Designing a minibinder against Pal

A tyrosine stands near the start of a helix in Pal, the bacterial peptidoglycan-associated lipoprotein, beside loops that carry both acidic and basic residues. This is the site that the 91-residue minibinder faces. Nothing here has been assayed: all structures and effects on binding are a model's predictions.

Target sequence: MAVERAEAEATVFENEDIYFEFDSIRLTPEAQELLTQKAKWLGENPNATVTIEGHCDSRGTNEYNLALGEGRAQSAKAFLVDLGVKMSRLTTISYGEERPLDPEQTEDAWAKNRRGHFVIEE

Starting binder: MEKKEEKREEIIEALEEIVEELLEESTDEEERETLQEAFEEAAEAIQRNTSPTEVAYALIKLREPIEEVNGGPDTELDRDWIDYYLELLKD

Here is the predicted structure of the unmutated complex.
């Protein structure tokens, strides 16, 4: 039904993270494609507001990683704004290295932790 | 107080030298404006020195146009250099 489809689309929106290379705030082509899809969803859901969370792997200091995470979130925000999403609908926050998806000290874990995550605030 | 201000000025001067050299190499007006604005924001953040995270953010943002002019990663403002500057500003 229409309500069930809308809930599924919102779940996909929140569950699809973008990923970053080591020590980078640049959006990969894959991240840009995903953000384009998210911008389309935001256009179809004009009352939604979103918090963009920036995250880092565990290498480096907390202070540096808070800044790096903010840069990642801001890069995603800027891209969505360029696609026509109103700035007032997008809030950024950085968690630095404090919320790992995988706390192991391996490249596989670090790659998962270098991410931008999206939370619908309704 | 005076020693902390001297450290801020020393860091800003080091960044200014990097930026001035790159401004001479750049032939793109938008590229030069972006680099100059990012430098000015970094200098302001360093002078305020309100938090290490705010300074680090400004330095990471300055690194972006530096890498654009260089055509690649810049080792003069990598993570280790930024951490070094943050440590100097704590003292």
């Amino acid at each position: 039904m229409a309500v069930e489809r809308a809930e599924a689309e919102a779940t996909v929106f929140e569950n699809e993270d973008i990923y970053f290379e080591f020590d980078s705030i640049r959006l990969t082509p894959e991240a840009q494609e995903l953000l384009t899809q998210k911008a389309k969803w935001l256009g179809e859901n004009p009352n939604a507001t979103v918090t963009i969370e920036g995250h880092c792997d565990s290498r480096g200091t907390n202070e540096y990683n808070l800044a790096l995470g903010e840069g990642r979130a801001q890069s995603a925000k800027a891209f969505l704004v360029d696609l026509g999403v109103k700035m007032s609908r997008l809030t950024t926050i950085s968690y630095g290295e404090e919320r790992p998806l995988d706390p192991e000290q391996t490249e596989d874990a670090w790659a998962k932790n270098r991410r931008g995550h999206f939370v619908i605030e309704e | 107080m005076e020693k902390k201000e001297e450290k801020r000025e020393e860091i800003i001067e080091a960044l200014e030298e990097i930026v001035e050299e790159l401004l001479e190499e750049s032939t793109d007006e938008e590229e030069r404006e972006t680099l100059q604005e990012a430098f000015e924001e970094a200098a302001e953040a360093i002078q305020r020195n309100t938090s290490p995270t705010e300074v680090a953010y400004a330095l990471i943002k300055l690194r972006e146009p530096i890498e654009e002019v260089n055509g690649g990663p810049d080792t003069e403002l990598d993570r280790d250099w930024i951490d070094y500057y943050l440590e100097l500003l704590k003292d």

In the starting complex, binder helices 3 and 4 flank that tyrosine, Pal's Tyr64. Helix 3 also runs along Pal's helix and meets a loop bearing Pal's Asp23, Ile25 and Arg26. Each candidate makes one substitution in the running best, initially the starting binder, and is compared with it. Residue numbers overlap between the chains, so target residues are always marked as such or as Pal's.

1. Glu64Arg underperforms the running best in silico by a large margin. The glutamate, on helix 3, rests against target Ile25 and forms a salt bridge with target Arg26, whereas arginine makes no lasting contact. A positive charge now faces another, so repulsion probably adds to the cost.

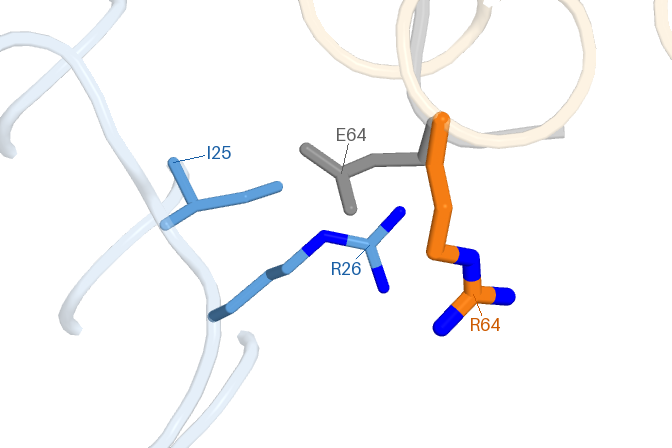
Glu64Arg beside target Ile25 and Arg26, with the old side chain gray, the new one orange and target residues blue. The close-ups each come from a single predicted structure, whose polar contacts are dashed; a bond that most other predictions lack is treated as absent in the text.

2. Tyr57Trp badly underperforms in silico. The tyrosine, also on helix 3, lies across target Ala67, Glu70 and Gly71. Tryptophan keeps Gly71 and reaches Pal's Gln74 but leaves the other two. Binder Lys90 gains some packing, while binder Pro52 and Glu64 lose theirs, suggesting that the larger ring disturbs how the whole helix sits.

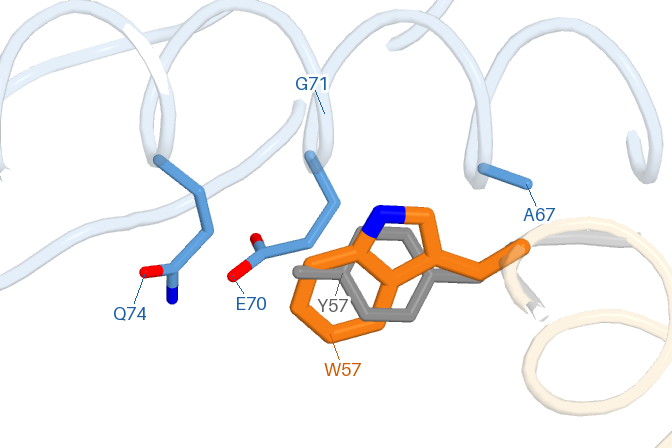
Tyr57Trp with target Ala67, Glu70, Gly71 and Gln74.

3. With Glu64Ala, the candidate underperforms in silico. Alanine is too short to keep either the contact with target Ile25 or the salt bridge to target Arg26. The setback is smaller than with arginine, as expected if an attraction is removed without a repulsion taking its place.

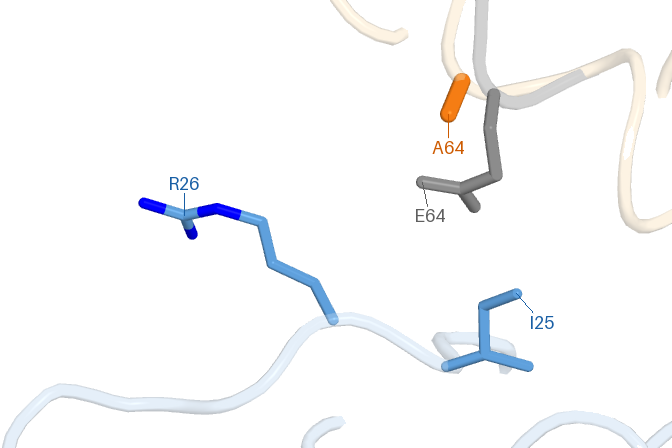
Glu64Ala near target Ile25 and Arg26.

4. Thr53Val outperforms the running best in silico and is carried forward. Early in helix 3, threonine sits against target Leu66 and Ala67; valine keeps both and adds target Glu63. The two side chains are nearly the same shape, but valine has a methyl in place of the hydroxyl, which plausibly suits this largely nonpolar patch.

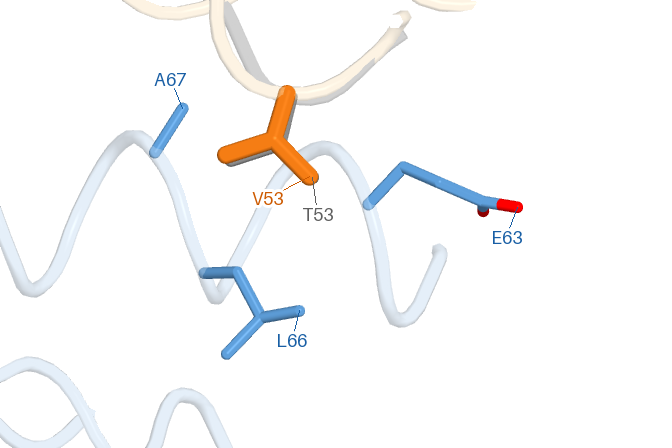
Thr53Val against target Glu63, Leu66 and Ala67.

5. Glu64His underperforms in silico against the new running best. Histidine still touches target Arg26, but lacks the negative charge for a salt bridge and loses target Ile25. Binder Pro52 also parts from Pal's Glu63, and binder Arg63 loses its hydrogen bond to the backbone of Pal's Asp23. Simply touching the target arginine appears to be insufficient.

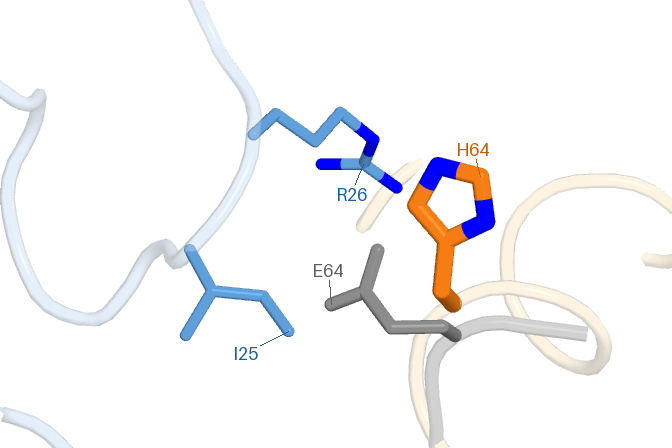
Glu64His beside target Ile25 and Arg26.

6. The Ile60Met candidate underperforms heavily in silico. From the middle of helix 3, isoleucine nestles among target Ile25, Tyr64, Ala67 and Leu68. Methionine keeps all but Ile25. Although binder Asp83 gains contact with Pal's Tyr64, binder Glu64 also loses Ile25, and binder Arg63 loses its backbone bond to Pal's Asp23. A branched side chain may fill this hydrophobic hollow better than a long, flexible one, helping to hold the adjacent loop close.

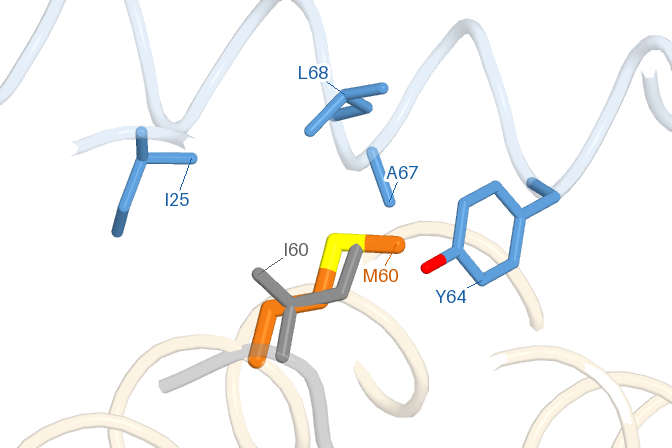
Ile60Met among target Ile25, Tyr64, Ala67 and Leu68.

7. Arg79Gln performs on a par with the running best in silico and is not kept. On helix 4, arginine contacts target Phe22, Asp23, Arg59 and Tyr64, and hydrogen-bonds to the backbone of that Arg59. Glutamine stays against Pal's Tyr64, touches Pal's Gly60 and makes a backbone hydrogen bond with Pal's Asp23. One set of polar contacts seems to stand in for another.

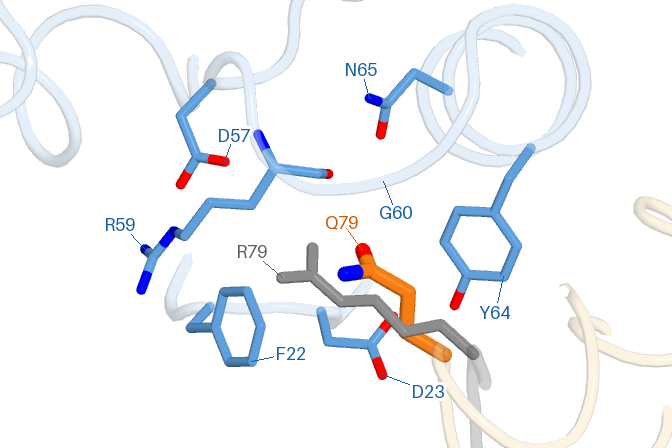
Arg79Gln with target Phe22, Asp23, Arg59, Gly60, Tyr64 and nearby residues.

8. Asp83Lys underperforms in silico. In the running best, this helix 4 aspartate hydrogen-bonds to target Thr61, while lysine only grazes target Thr61 and Tyr64. A short carboxylate can accept a hydrogen bond where a long amine cannot, which may account for the difference.

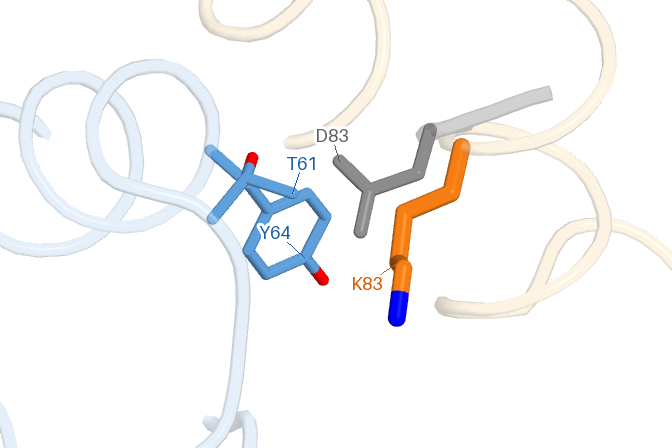
Asp83Lys near target Thr61 and Tyr64.

9. For Glu64Asp, the result is a large underperformance in silico. Aspartate preserves the salt bridge to target Arg26 but, being one methylene shorter, loses target Ile25. That loss cannot be the whole explanation, since alanine gives up more contacts at a smaller cost. Aspartate's poor fit in helices, or strain in reaching the arginine, may contribute.

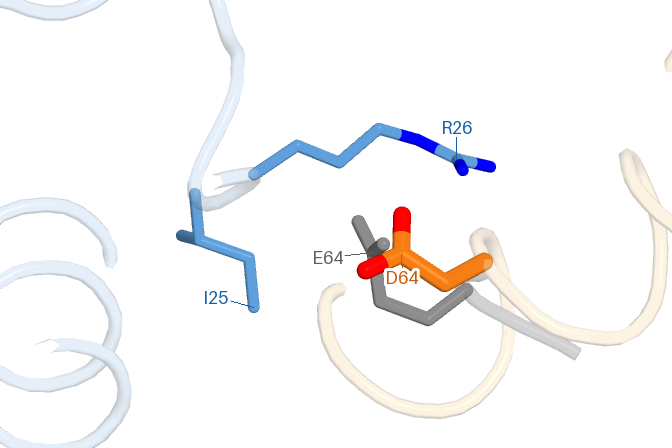
Glu64Asp beside target Ile25 and Arg26.

10. Lys90Ala matches the running best in silico and is not adopted. The lysine, in the binder's terminal loop, forms a salt bridge with target Glu63, and alanine has no persistent contact with Pal. An ion pair on a mobile, water-exposed tail often contributes little, which would fit this result.

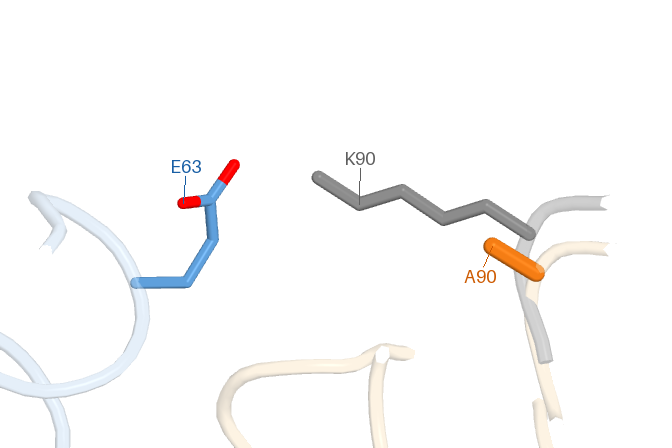
Lys90Ala near target Glu63.

11. Lys61Gln outperforms in silico, joining Thr53Val in the running best. This helix 3 lysine has no stable contact with Pal, and glutamine only brushes target Ile25 and Gly71. Meanwhile, binder Lys90 loses its salt bridge. Such faint contacts do not explain the gain, though a neutral side chain may be easier to accommodate at the rim of the hydrophobic hollow.

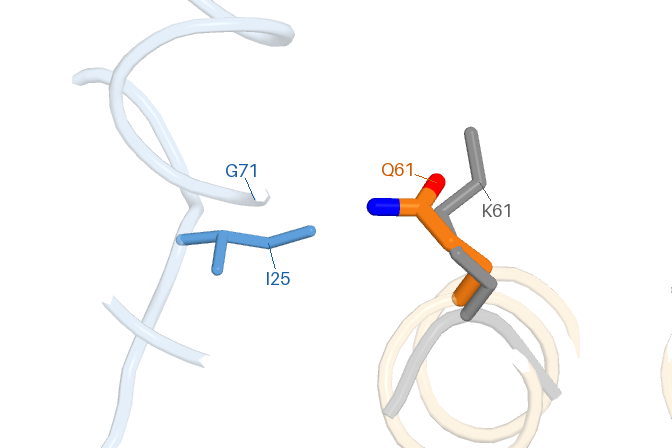
Lys61Gln near target Ile25 and Gly71.

12. Ile60Ser sharply underperforms the updated running best in silico. The variant cannot be placed on Pal with confidence, so its contacts are unknown. A small, polar serine would presumably leave a gap where isoleucine meets target Ile25, Tyr64, Ala67 and Leu68.

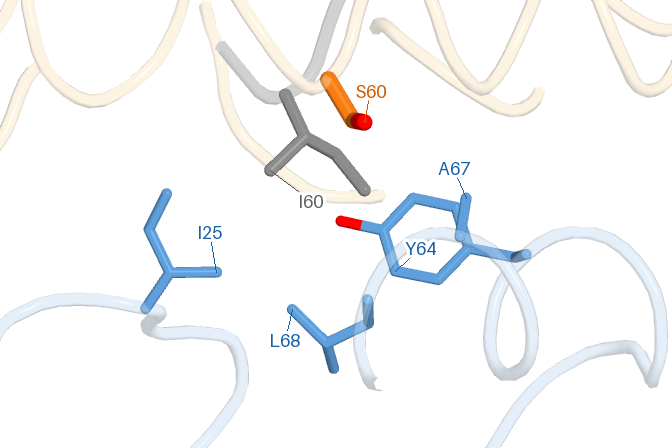
Ile60Ser, with the variant overlaid on the earlier design's pose, among target Ile25, Tyr64, Ala67 and Leu68.

13. Arg79Gln, now tried with Gln61 present, again draws level in silico, and arginine stays. Here the arginine has a salt bridge to target Asp23, hydrogen bonds to target Asn65 and the Arg59 backbone, and contact with target Phe22 and Tyr64. Glutamine retains Pal's Arg59 and Tyr64, adds Pal's Gly60, and swaps the salt bridge for a backbone hydrogen bond. The positive charge looks dispensable when such bonds remain.

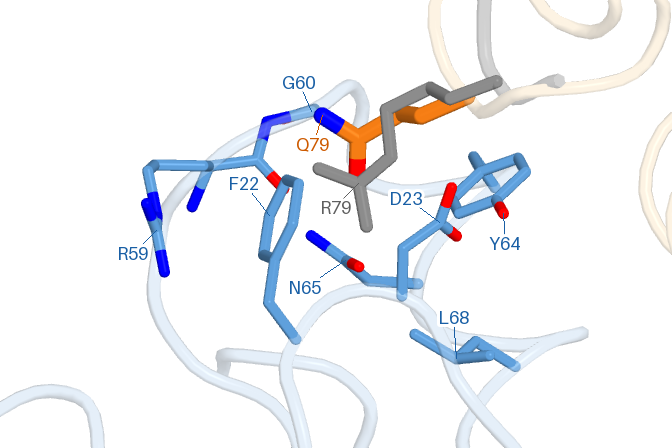
Arg79Gln with target Phe22, Asp23, Arg59, Gly60, Tyr64, Asn65 and Leu68.

14. Val53His underperforms in silico by a wide margin. Histidine keeps valine's contacts with target Glu63 and Leu66 but loses target Ala67, while the binder's Lys90 salt bridge returns. The ring is probably too bulky and polar for a spot where valine does better than threonine.

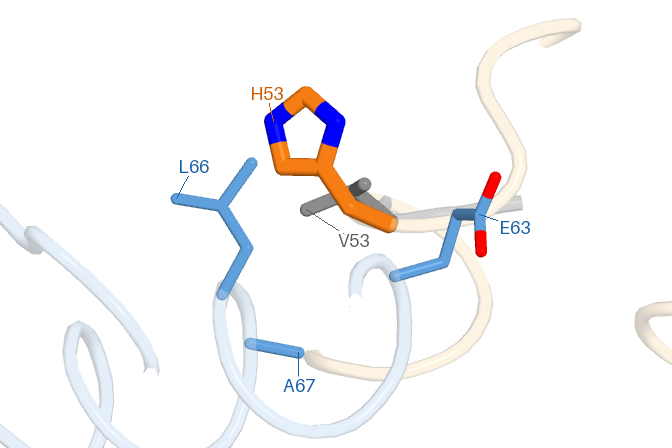
Val53His against target Glu63, Leu66 and Ala67.

15. The conservative Arg63Lys underperforms in silico. On helix 3, arginine ties two parts of Pal together, with a salt bridge and a backbone hydrogen bond to target Asp23 and another hydrogen bond to target Tyr64. Lysine keeps both links to Asp23 but loses the tyrosine, and added contacts from binder Glu64 and Lys90 do not compensate. Arginine's broad guanidinium group seems better able to serve both partners at once.

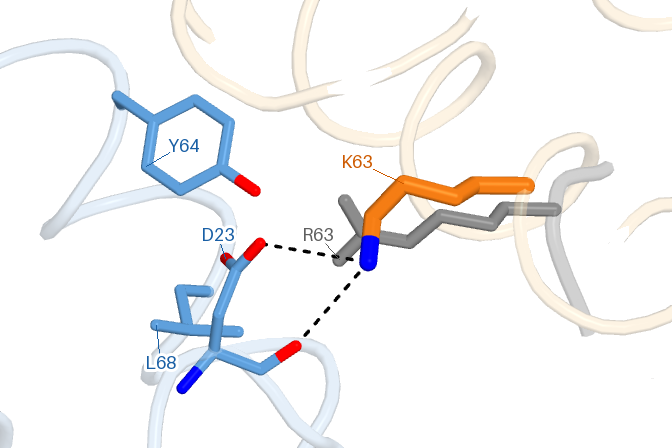
Arg63Lys with target Asp23, Tyr64 and Leu68.

16. Tyr57Glu leaves the candidate underperforming in silico. In the running best, the tyrosine covers target Glu70, Gly71 and Gln74, whereas glutamate touches target Ala67 and Glu70. Binder Pro52 loses its contact, and the binder's Lys90 salt bridge reappears. The likely costs are losing a flat ring over the glycine and putting an acid beside another acid.

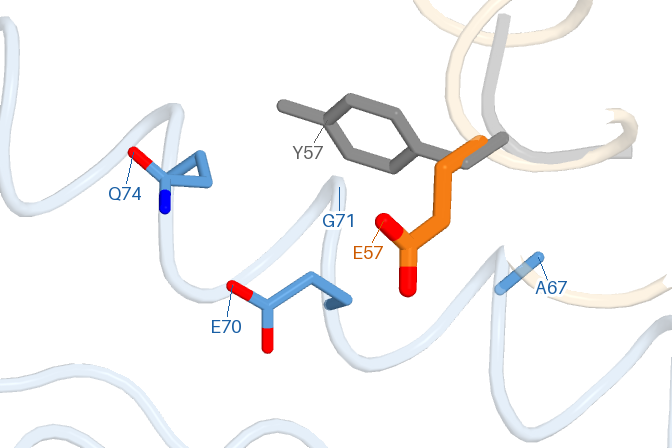
Tyr57Glu with target Ala67, Glu70, Gly71 and Gln74.

17. Ile82Leu underperforms severely in silico. Both isomers lean against target Tyr64 from helix 4, and the only other change is the return of the binder's Lys90 salt bridge. The contacts do not explain the drop. Moving the branch point may alter the fit against the ring or within the binder itself.

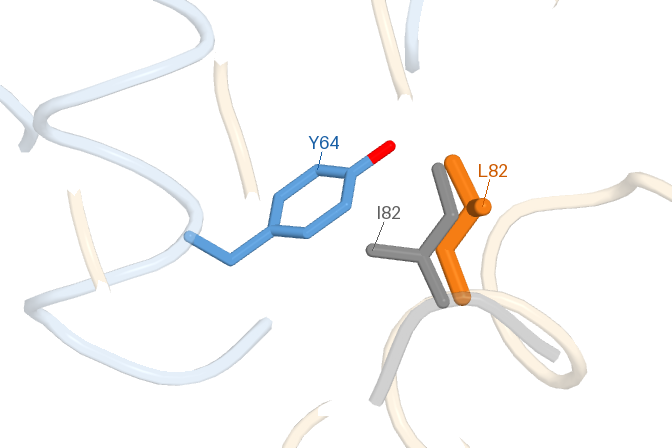
Ile82Leu against target Tyr64.

18. Gln61Glu underperforms in silico, so glutamine is retained. Both side chains just skim target Ile25 and Gly71, and binder Arg79 gains a backbone hydrogen bond with target Asp23, so the contacts offer no clear cause. Since glutamine does better than both lysine and glutamate, this position may disfavor charge of either sign.

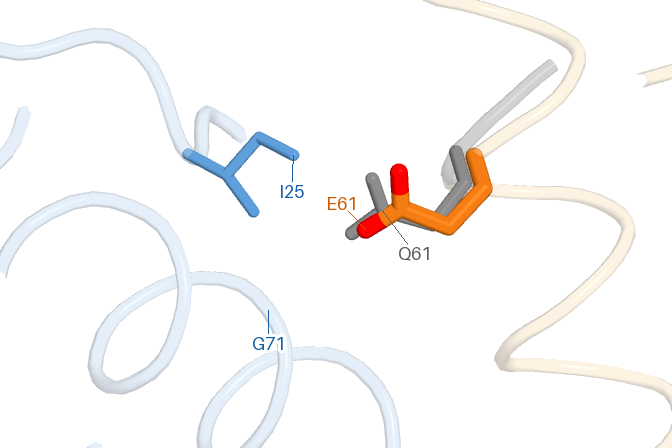
Gln61Glu near target Ile25 and Gly71.

The best design overall carries Thr53Val + Lys61Gln. It outperforms the starting binder in silico, and its interface is predicted with confidence.

Final binder: MEKKEEKREEIIEALEEIVEELLEESTDEEERETLQEAFEEAAEAIQRNTSPVEVAYALIQLREPIEEVNGGPDTELDRDWIDYYLELLKD

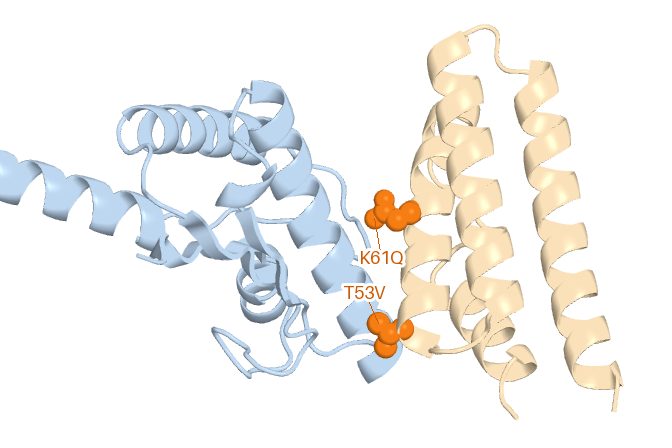
The final complex, with the target pale blue, the binder pale orange and the side chains that differ from the start as orange spheres.

The predictions favor a binder that closely fits Pal's Tyr64 and the hydrophobic surface beside it. That means isoleucine at binder position 60 in the hollow, isoleucine at 82 against the ring, a compact nonpolar valine at 53, and tyrosine at 57 over Pal's Gly71. Around this core, they favor arginine at binder position 63 to link Pal's Asp23 and Tyr64, glutamate at 64 to reach Pal's Ile25 and Arg26, aspartate over lysine at 83, and neutral glutamine at 61. Binder Pro52 and Glu67 also contact Pal but are untested. Position 79 accepts glutamine, and 90 accepts alanine.

The changes to avoid, by these predictions, are larger rings at binder positions 53 and 57, a small polar residue at 60, charge at 61, and like charges facing Pal's Arg26 or Glu70. Similar chemistry is no guarantee either: methionine at 60, lysine at 63, aspartate at 64 and leucine at 82 all suggest that this site needs the right length and shape as well.